The target is a PIN domain-containing protein.

Target sequence: MRVYLDVCCLNRPFDDQTQEKIHLETEAVLIILSNISSDRWELVGSDVIDFEISKIPDKERKKKVELLAQKISKKQQITTELIQRAKIIEQKGIKPLDALHIASAELLQSDYIITTDNEIVKNYQKHIEFFEKIKIYNPILFLTEVL

Starting binder sequence: GEEKMIEILEKAIKIIERYRGKKLKGLAKEIEELLKEFREYYEKKKGRPPSEKGEDILQEARELFVMRAIKPDPNWKEEVLKVGKRLFEKIMNQ

Computed backbone of the complex, before any changes:
Amino acid sequence: MRVYLDVCCLNRPFDDQTQEKIHLETEAVLIILSNISSDRWELVGSDVIDFEISKIPDKERKKKVELLAQKISKKQQITTELIQRAKIIEQKGIKPLDALHIASAELLQSDYIITTDNEIVKNYQKHIEFFEKIKIYNPILFLTEVL
Amino acid sequence: GEEKMIEILEKAIKIIERYRGKKLKGLAKEIEELLKEFREYYEKKKGRPPSEKGEDILQEARELFVMRAIKPDPNWKEEVLKVGKRLFEKIMNQ
Repeated sequence: MRVYLDVCCLNRPFDDQTQEKIHLETEAVLIILSNISSDRWELVGSDVIDFEISKIPDKERKKKVELLAQKISKKQQITTELIQRAKIIEQKGIKPLDALHIASAELLQSDYIITTDNEIVKNYQKHIEFFEKIKIYNPILFLTEVL
Repeated sequence: GEEKMIEILEKAIKIIERYRGKKLKGLAKEIEELLKEFREYYEKKKGRPPSEKGEDILQEARELFVMRAIKPDPNWKEEVLKVGKRLFEKIMNQ
């Protein structure tokens, strides 16, 4: 099983755990990372993920997120094919950066995109027939599908 | 009012107890049916379905119930009752 975690998921363990929603999502992300570390699931990523990590302003946070991203076994590069696919996805009302993430996961033949950005999940649900091969879930709902 | 919300939360606890230590197939459907029961109560009281903001808060309740089926802590029942009640009250004030 091949999963694509967006940067908001990788950030969750280092976010404010006094917020109940963030803590619940962190618990789910830690379970996902455990399954990746045990080689039960494959983590894939992209140049788009690397770009977003490079923009993290706090150096200590960036370093911790980079350590988690070292588990990425395969990376999608920015190519003309990626940009063309992302532009089609944008036409569904999806923001340009998010469309690059989705297109990257599609080209890697990922089974799941996991994100804590519920607007991405809502937009996916509105256009579910358009996304024939990729499934996009919040980390908690993802676990109900695979556990 | 408050009695109905507590009744729904106690049903959530029973669902969570059935899924602990087991495969989660069916959990999302049972929780969805439970949240539909809350939506019906909301519509009866308000004369309209929950708003988009209210649905976002219901999604938070779903996440709470699911995660306590996956990873309970020693006080998970108290958490479901207290946090779940807070979330349902927040929706009712929409």

All structures and changes in binding described here are computed predictions, and none has been confirmed by measurement.

## Candidate 1: R62Y

By the model's reckoning, the R62Y variant is about as good a binder as the reference, which at this point is the starting design. R62, on the binder's third helix, rests against target L141. Tyrosine replaces its long, charged side chain with an aromatic ring that only grazes target L141 and T144. Since the looser contact costs so little, the arginine probably contributes little here. The mutation is not kept.

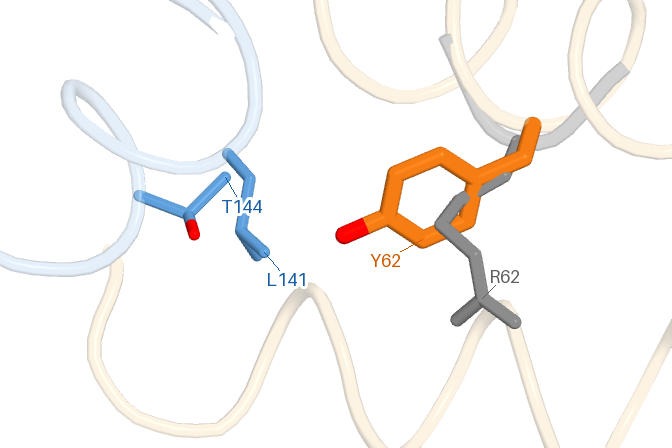
R62Y beside target L141 and T144, with the old side chain in gray, the new one in orange and target residues in blue. Each close-up shows one of several predicted models, with close polar atoms joined by dashes; the description keeps to bonds found in a majority of the models.

## Candidate 2: L24A, L27F, R68M

Together, L24A, L27F and R68M are predicted to reduce affinity for the target sharply. In the reference, binder L24 sits in a loop, lies against target T144 and L147, and forms a backbone-to-backbone hydrogen bond with L147. Binder L27, on helix 2, just reaches target T144, and binder R68, on helix 3, forms a salt bridge with target E27.

The variant cannot be placed reliably on the target, so its contacts are unknown. Alanine removes most of a hydrophobic side chain, phenylalanine adds bulk, and methionine cannot form a salt bridge. Any of these could be responsible, and none is kept.

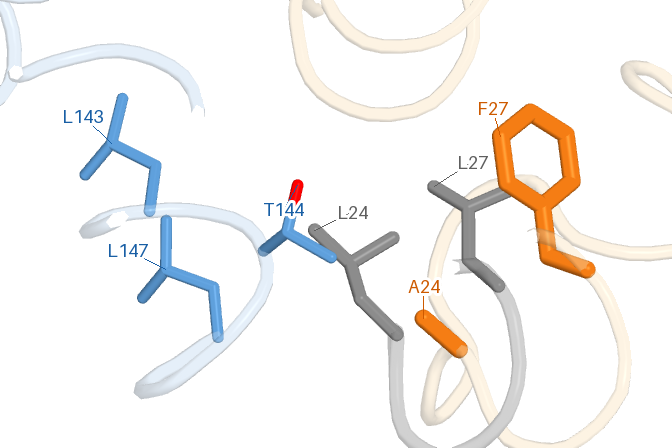
L24A and L27F with target L143, T144 and L147.

## Candidate 3: K23I, V83R, R86Q

The modelled interaction made by the K23I, V83R, R86Q variant loses a great deal of strength against the reference. Binder loop position 23 brushes target L147 as either lysine or isoleucine. The clearer changes are on binder helix 4, where V83 leans on target E20 and R86 forms a salt bridge with it. The new R83 hardly reaches E20, and Q86 makes no lasting contact with the target.

An arginine at a nearby position thus does not recreate the salt bridge. The weaker hold on E20 is a plausible cause, although the mutations cannot be judged separately. The reference stands.

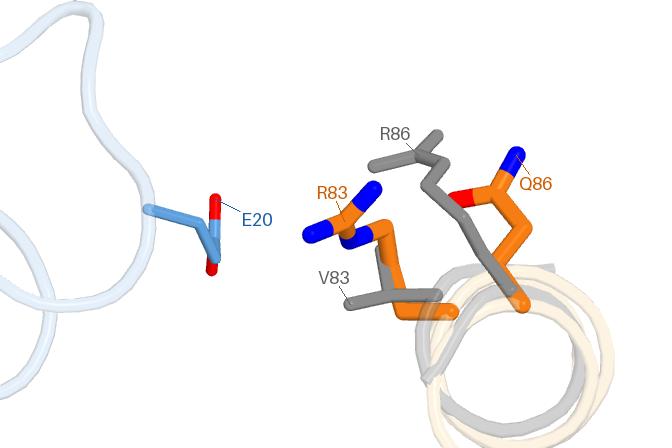
V83R and R86Q with target E20.

## Candidate 4: L24F, M67E, R86L

If L24F, M67E and R86L are introduced into the binder, binding is expected to weaken greatly. In the reference, M67 extends from binder helix 3 to target L24, E27, A28 and I140, bridging separate helices of the target. No dependable bound structure emerges for the variant, so we can reason only from the old contacts.

Glutamate at 67 would put a negative charge among hydrophobic groups and near target E27. Leucine at 86 cannot pair with target E20, and phenylalanine at 24 may fit poorly against target T144 and L147. All are discarded.

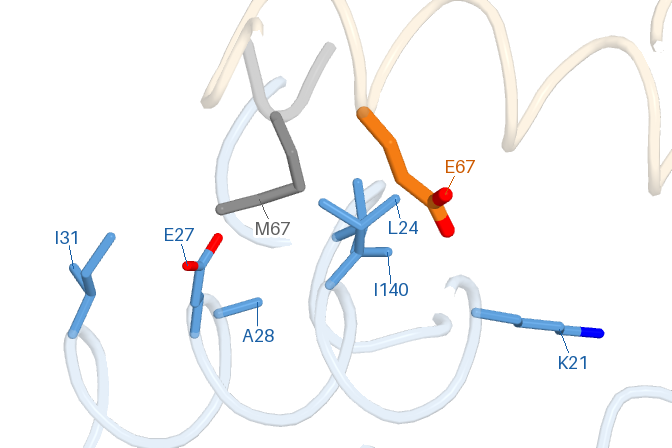
M67E with target K21, L24, E27, A28, I31 and I140.

## Candidate 5: L27S, D56T, Q59T

In the model, the L27S, D56T, Q59T variant is a weaker binder than the reference. On binder helix 3, D56 forms a salt bridge with target K122 and Q59 skims target L141, while binder L27 lightly touches target T144. None of the small polar replacements keeps a persistent contact with the target. The cost could come from the lost charge pair, the lost light contacts, or an effect of serine on the binder's own fold. The reference is unchanged.

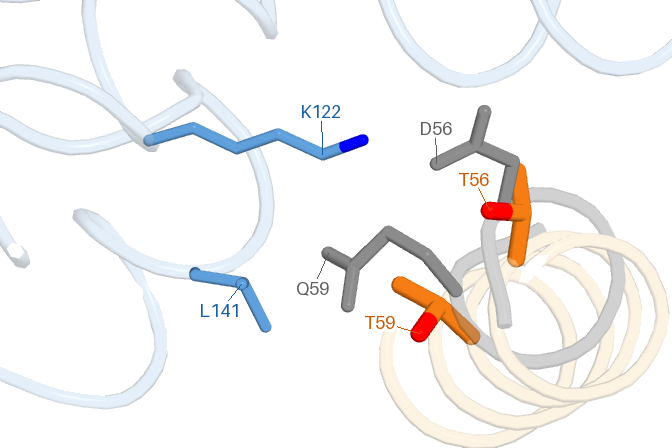
D56T and Q59T with target K122 and L141.

## Candidate 6: K23Q

The K23Q substitution reduces predicted affinity for the target. Both lysine and glutamine at this binder loop position make only glancing contact with target L147, so the contacts do not explain the result. The positive charge may matter, or lysine may help to shape the loop that holds binder L24. K23 stays.

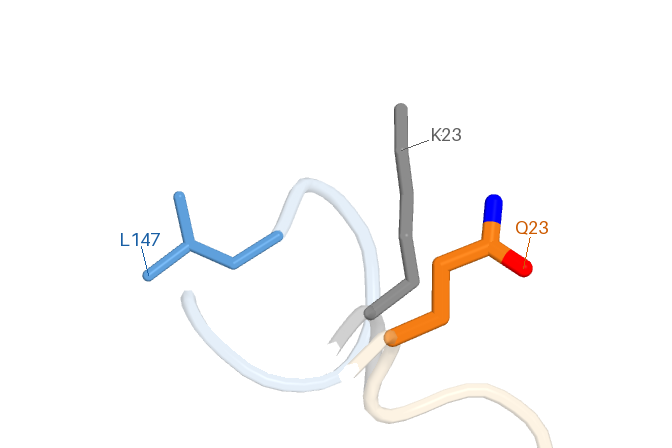
K23Q next to target L147.

## Candidate 7: L24M, M67I, R68Q

The interaction computed for the L24M, M67I, R68Q variant is far weaker than that of the reference. Its position on the target is too uncertain for contacts to be read.

The changes at binder positions 24 and 67 preserve hydrophobic character but alter shape. Isoleucine is shorter than methionine and branches near the backbone, so it may not span the gap between target L24 and I140. Glutamine at 68 also gives up the charge that pairs with target E27. The loss cannot be assigned to any one mutation, and the set is dropped.

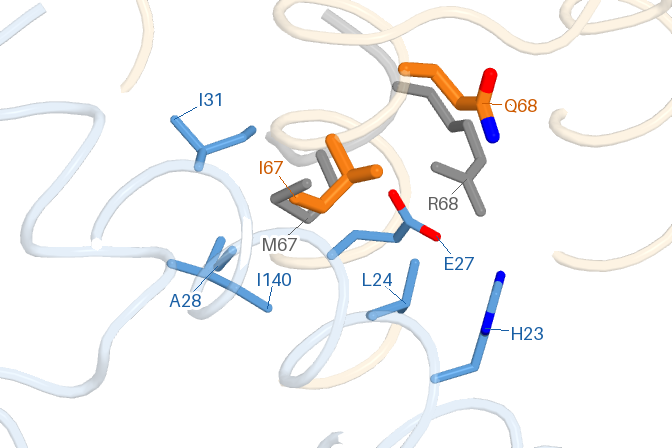
M67I and R68Q with target H23, L24, E27, A28, I31 and I140.

## Candidate 8: Q59E, R62M, V66T

With Q59E, R62M and V66T in the binder, binding to the target is predicted to improve. All lie on binder helix 3. Position 59 trades a faint contact with target L141 for faint contacts with target K21, N118 and K122. M62 no longer holds the contact that arginine made with target L141. T66 keeps valine's contact with target I140 but not the one with T144. Elsewhere, binder E63 settles against target E25, and binder D56 loses its salt bridge with target K122.

The contacts offer no clear explanation for the gain. One possibility is electrostatic: adding a glutamate and removing an arginine may suit the nearby target lysines. No single mutation can take the credit, and all are carried forward as the new reference.

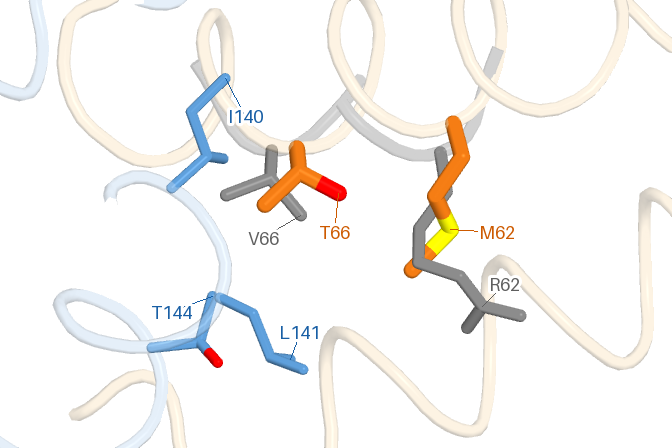
V66T and R62M with target I140, L141 and T144.

## Candidate 9: M67Y

The model rates the M67Y variant a much weaker binder than the new reference. Tyrosine still meets target L24, E27 and I140, but it loses methionine's contact with target A28. The neighboring binder R68 loses its salt bridge with target E27, and a new contact between binder T66 and target L141 does not compensate.

This single mutation shows how selective position 67 is. A slender, flexible methionine can apparently reach in toward the small A28, whereas a broad, rigid ring cannot and may disturb its neighbors. M67 is retained.

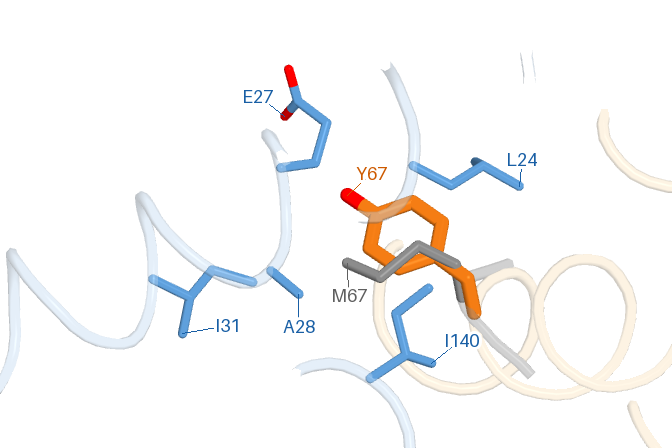
M67Y with target L24, E27, A28, I31 and I140.

## Candidate 10: T66L

The T66L substitution enhances computed affinity for the target. Threonine at this helix 3 position touches target I140, while leucine covers both I140 and T144. Binder I70, a helical turn away, also gains contact with those residues, and binder K25 forms a backbone-to-backbone hydrogen bond with target T144.

A larger nonpolar side chain probably fills this largely hydrophobic patch better, and leucine also favors a helix more than threonine does. L66 joins E59 and M62 in the reference.

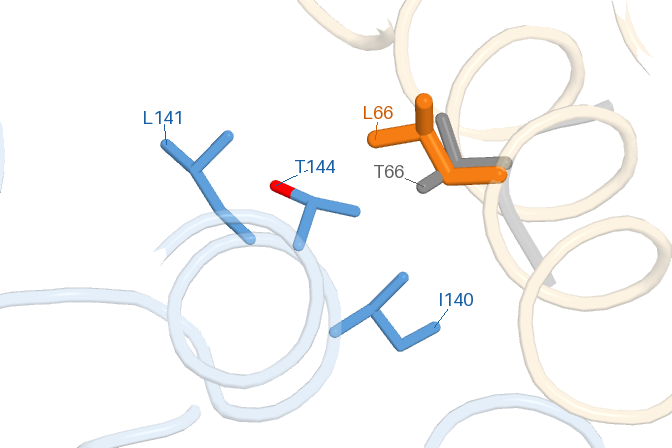
T66L with target I140, L141 and T144.

## Candidate 11: R18K, D56E, M67G

The predicted interaction of the R18K, D56E, M67G variant falls far short of the reference. Binder positions 18, on helix 1, and 56 make no sustained target contact before or after mutation. Glycine at 67, however, retains only a trace of contact with target L24 and I140, and none with E27 or A28. Binder R68 switches its salt bridge from target E27 to E20, binder R86 loses its own to E20, and binder E63 comes away from target E25.

M67G is the likeliest cause, though it is not tested alone here: glycine leaves a cavity and tends to destabilize helices. None of the mutations is kept.

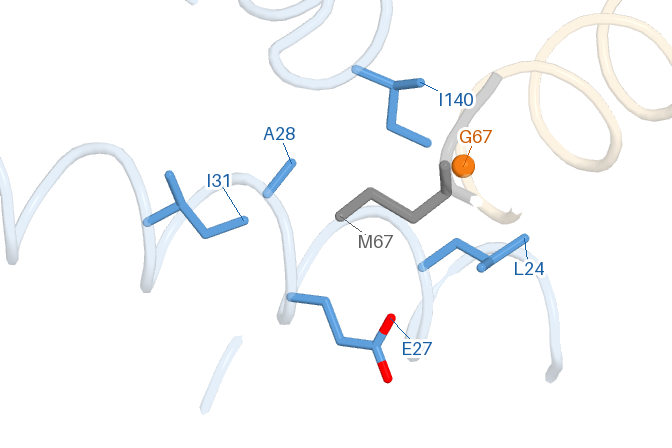
M67G with target L24, E27, A28, I31 and I140.

## Candidate 12: E63M, L64Y, I70A

Introducing E63M, L64Y and I70A is expected to weaken binding severely. All are on binder helix 3. E63 lies against target K21, E25 and I140, with a salt bridge to K21 and a hydrogen bond to N138. Methionine still touches K21 and I140 but can make neither polar link. Y64 contacts target L24, as leucine did. A70 only brushes target I31 and L143, where isoleucine sat firmly against I140, L143 and T144.

Binder E60 also loses contact with target K21, and binder R86 its salt bridge with target E20, while binder K71 gains a contact with target E27. Polar and hydrophobic interactions disappear together, so either could explain the loss. The reference stands.

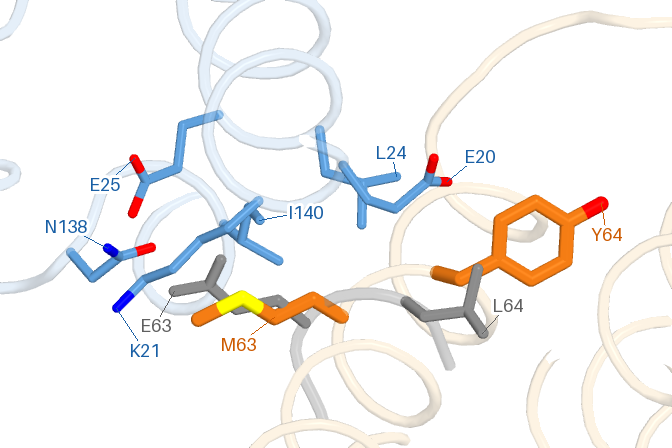
E63M and L64Y with target E20, K21, L24, E25, N138 and I140.

## Candidate 13: R68Q

According to the model, the R68Q variant is a weaker binder than the reference. The salt bridge to target E27 disappears, and the shorter, neutral glutamine finds no stable partner on the target. The effect spreads: binder L64 leaves target L24, binder M67 leaves target A28, and binder R86 loses its salt bridge with target E20. Binder L66 picks up target L141.

R68 therefore seems both to supply a complementary charge and to help seat helix 3 against the target. It is retained.

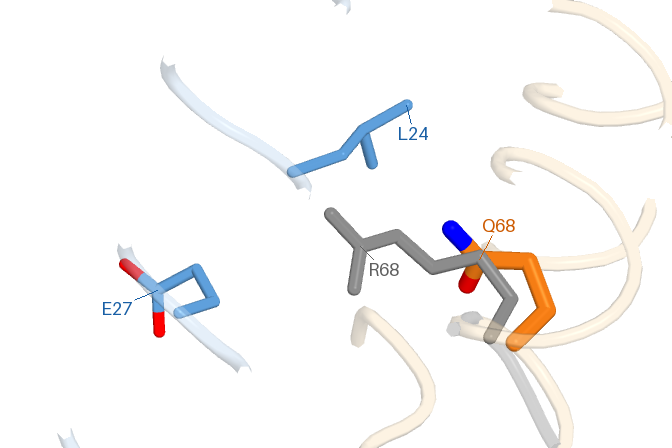
R68Q with target L24 and E27.

## Candidate 14: L66M

The L66M substitution is predicted to be roughly neutral with respect to affinity. Methionine preserves leucine's contacts with target I140 and T144 and adds target L141. Either nonpolar side chain appears to cover the patch adequately, and an extra contact need not bring extra strength. The reference keeps L66.

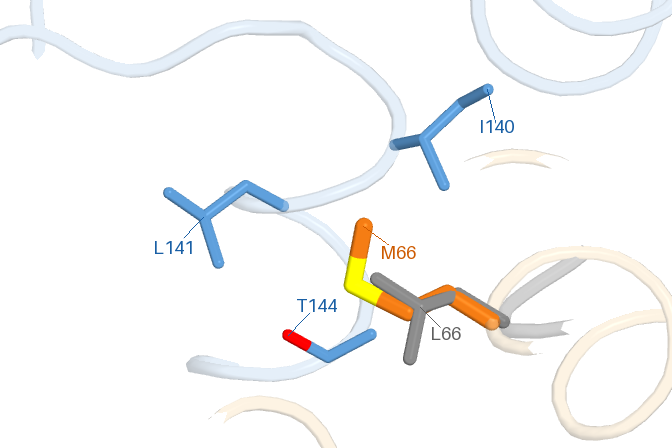
L66M with target I140, L141 and T144.

## Candidate 15: E63D

The modelled interaction made by the E63D variant keeps about the strength of the reference. Aspartate maintains the salt bridge with target K21 and the contact with target I140, and it remains near the like charge of target E25. The shorter side chain gives up the hydrogen bond to target N138 and the close packing with K21 and E25, at no evident cost. This suggests that the charge pair matters more than the hydrogen bond. E63 stays.

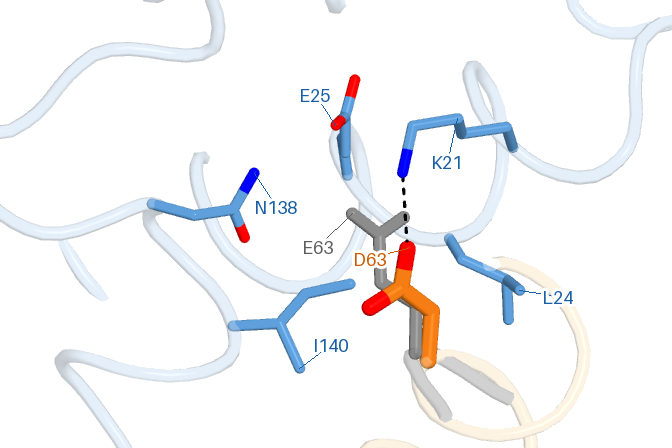
E63D with target K21, L24, E25, N138 and I140.

## The final design

The best design overall is candidate 10, which differs from the start by Q59E, R62M and V66L. It is predicted to bind far better than the starting design, and its interface is modelled with confidence.

Final binder sequence: GEEKMIEILEKAIKIIERYRGKKLKGLAKEIEELLKEFREYYEKKKGRPPSEKGEDILEEAMELFLMRAIKPDPNWKEEVLKVGKRLFEKIMNQ

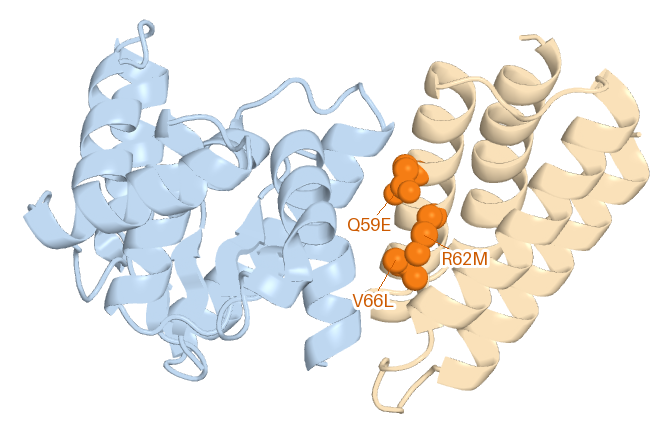
The whole final complex, with the target in pale blue, the binder in pale orange and the side chains that differ from the start as orange spheres.

## What this target wants

The predictions favor a hydrophobic center on binder helix 3. Position 67 does best with methionine, which reaches target L24, E27, A28 and I140. Position 66 prefers leucine to threonine against target I140 and T144, and methionine serves about equally well. Binder L64 and I70 extend this surface, while binder L24 and K25 tie the loop to target L147 and T144 through backbone hydrogen bonds. Binder L24, L64 and I70 are changed only in combinations, so their individual importance is less certain.

Around that center, the predictions favor complementary charges: arginine at binder 68 and lysine at 71 for target E27, arginine at 86 for target E20, and glutamate or aspartate at 63 for target K21. The evidence that the charge itself matters is most direct at 68. Binder E59 and M62 belong to a favorable combination but have no demonstrated benefit of their own.

The changes to avoid, on these predictions, are tyrosine at binder 67 and glutamine at 68 or 23, each of which is harmful alone. Combinations that put glycine, glutamate or isoleucine at 67, replace binder L24 or R86, or neutralize 63 while shrinking 70 also fare badly.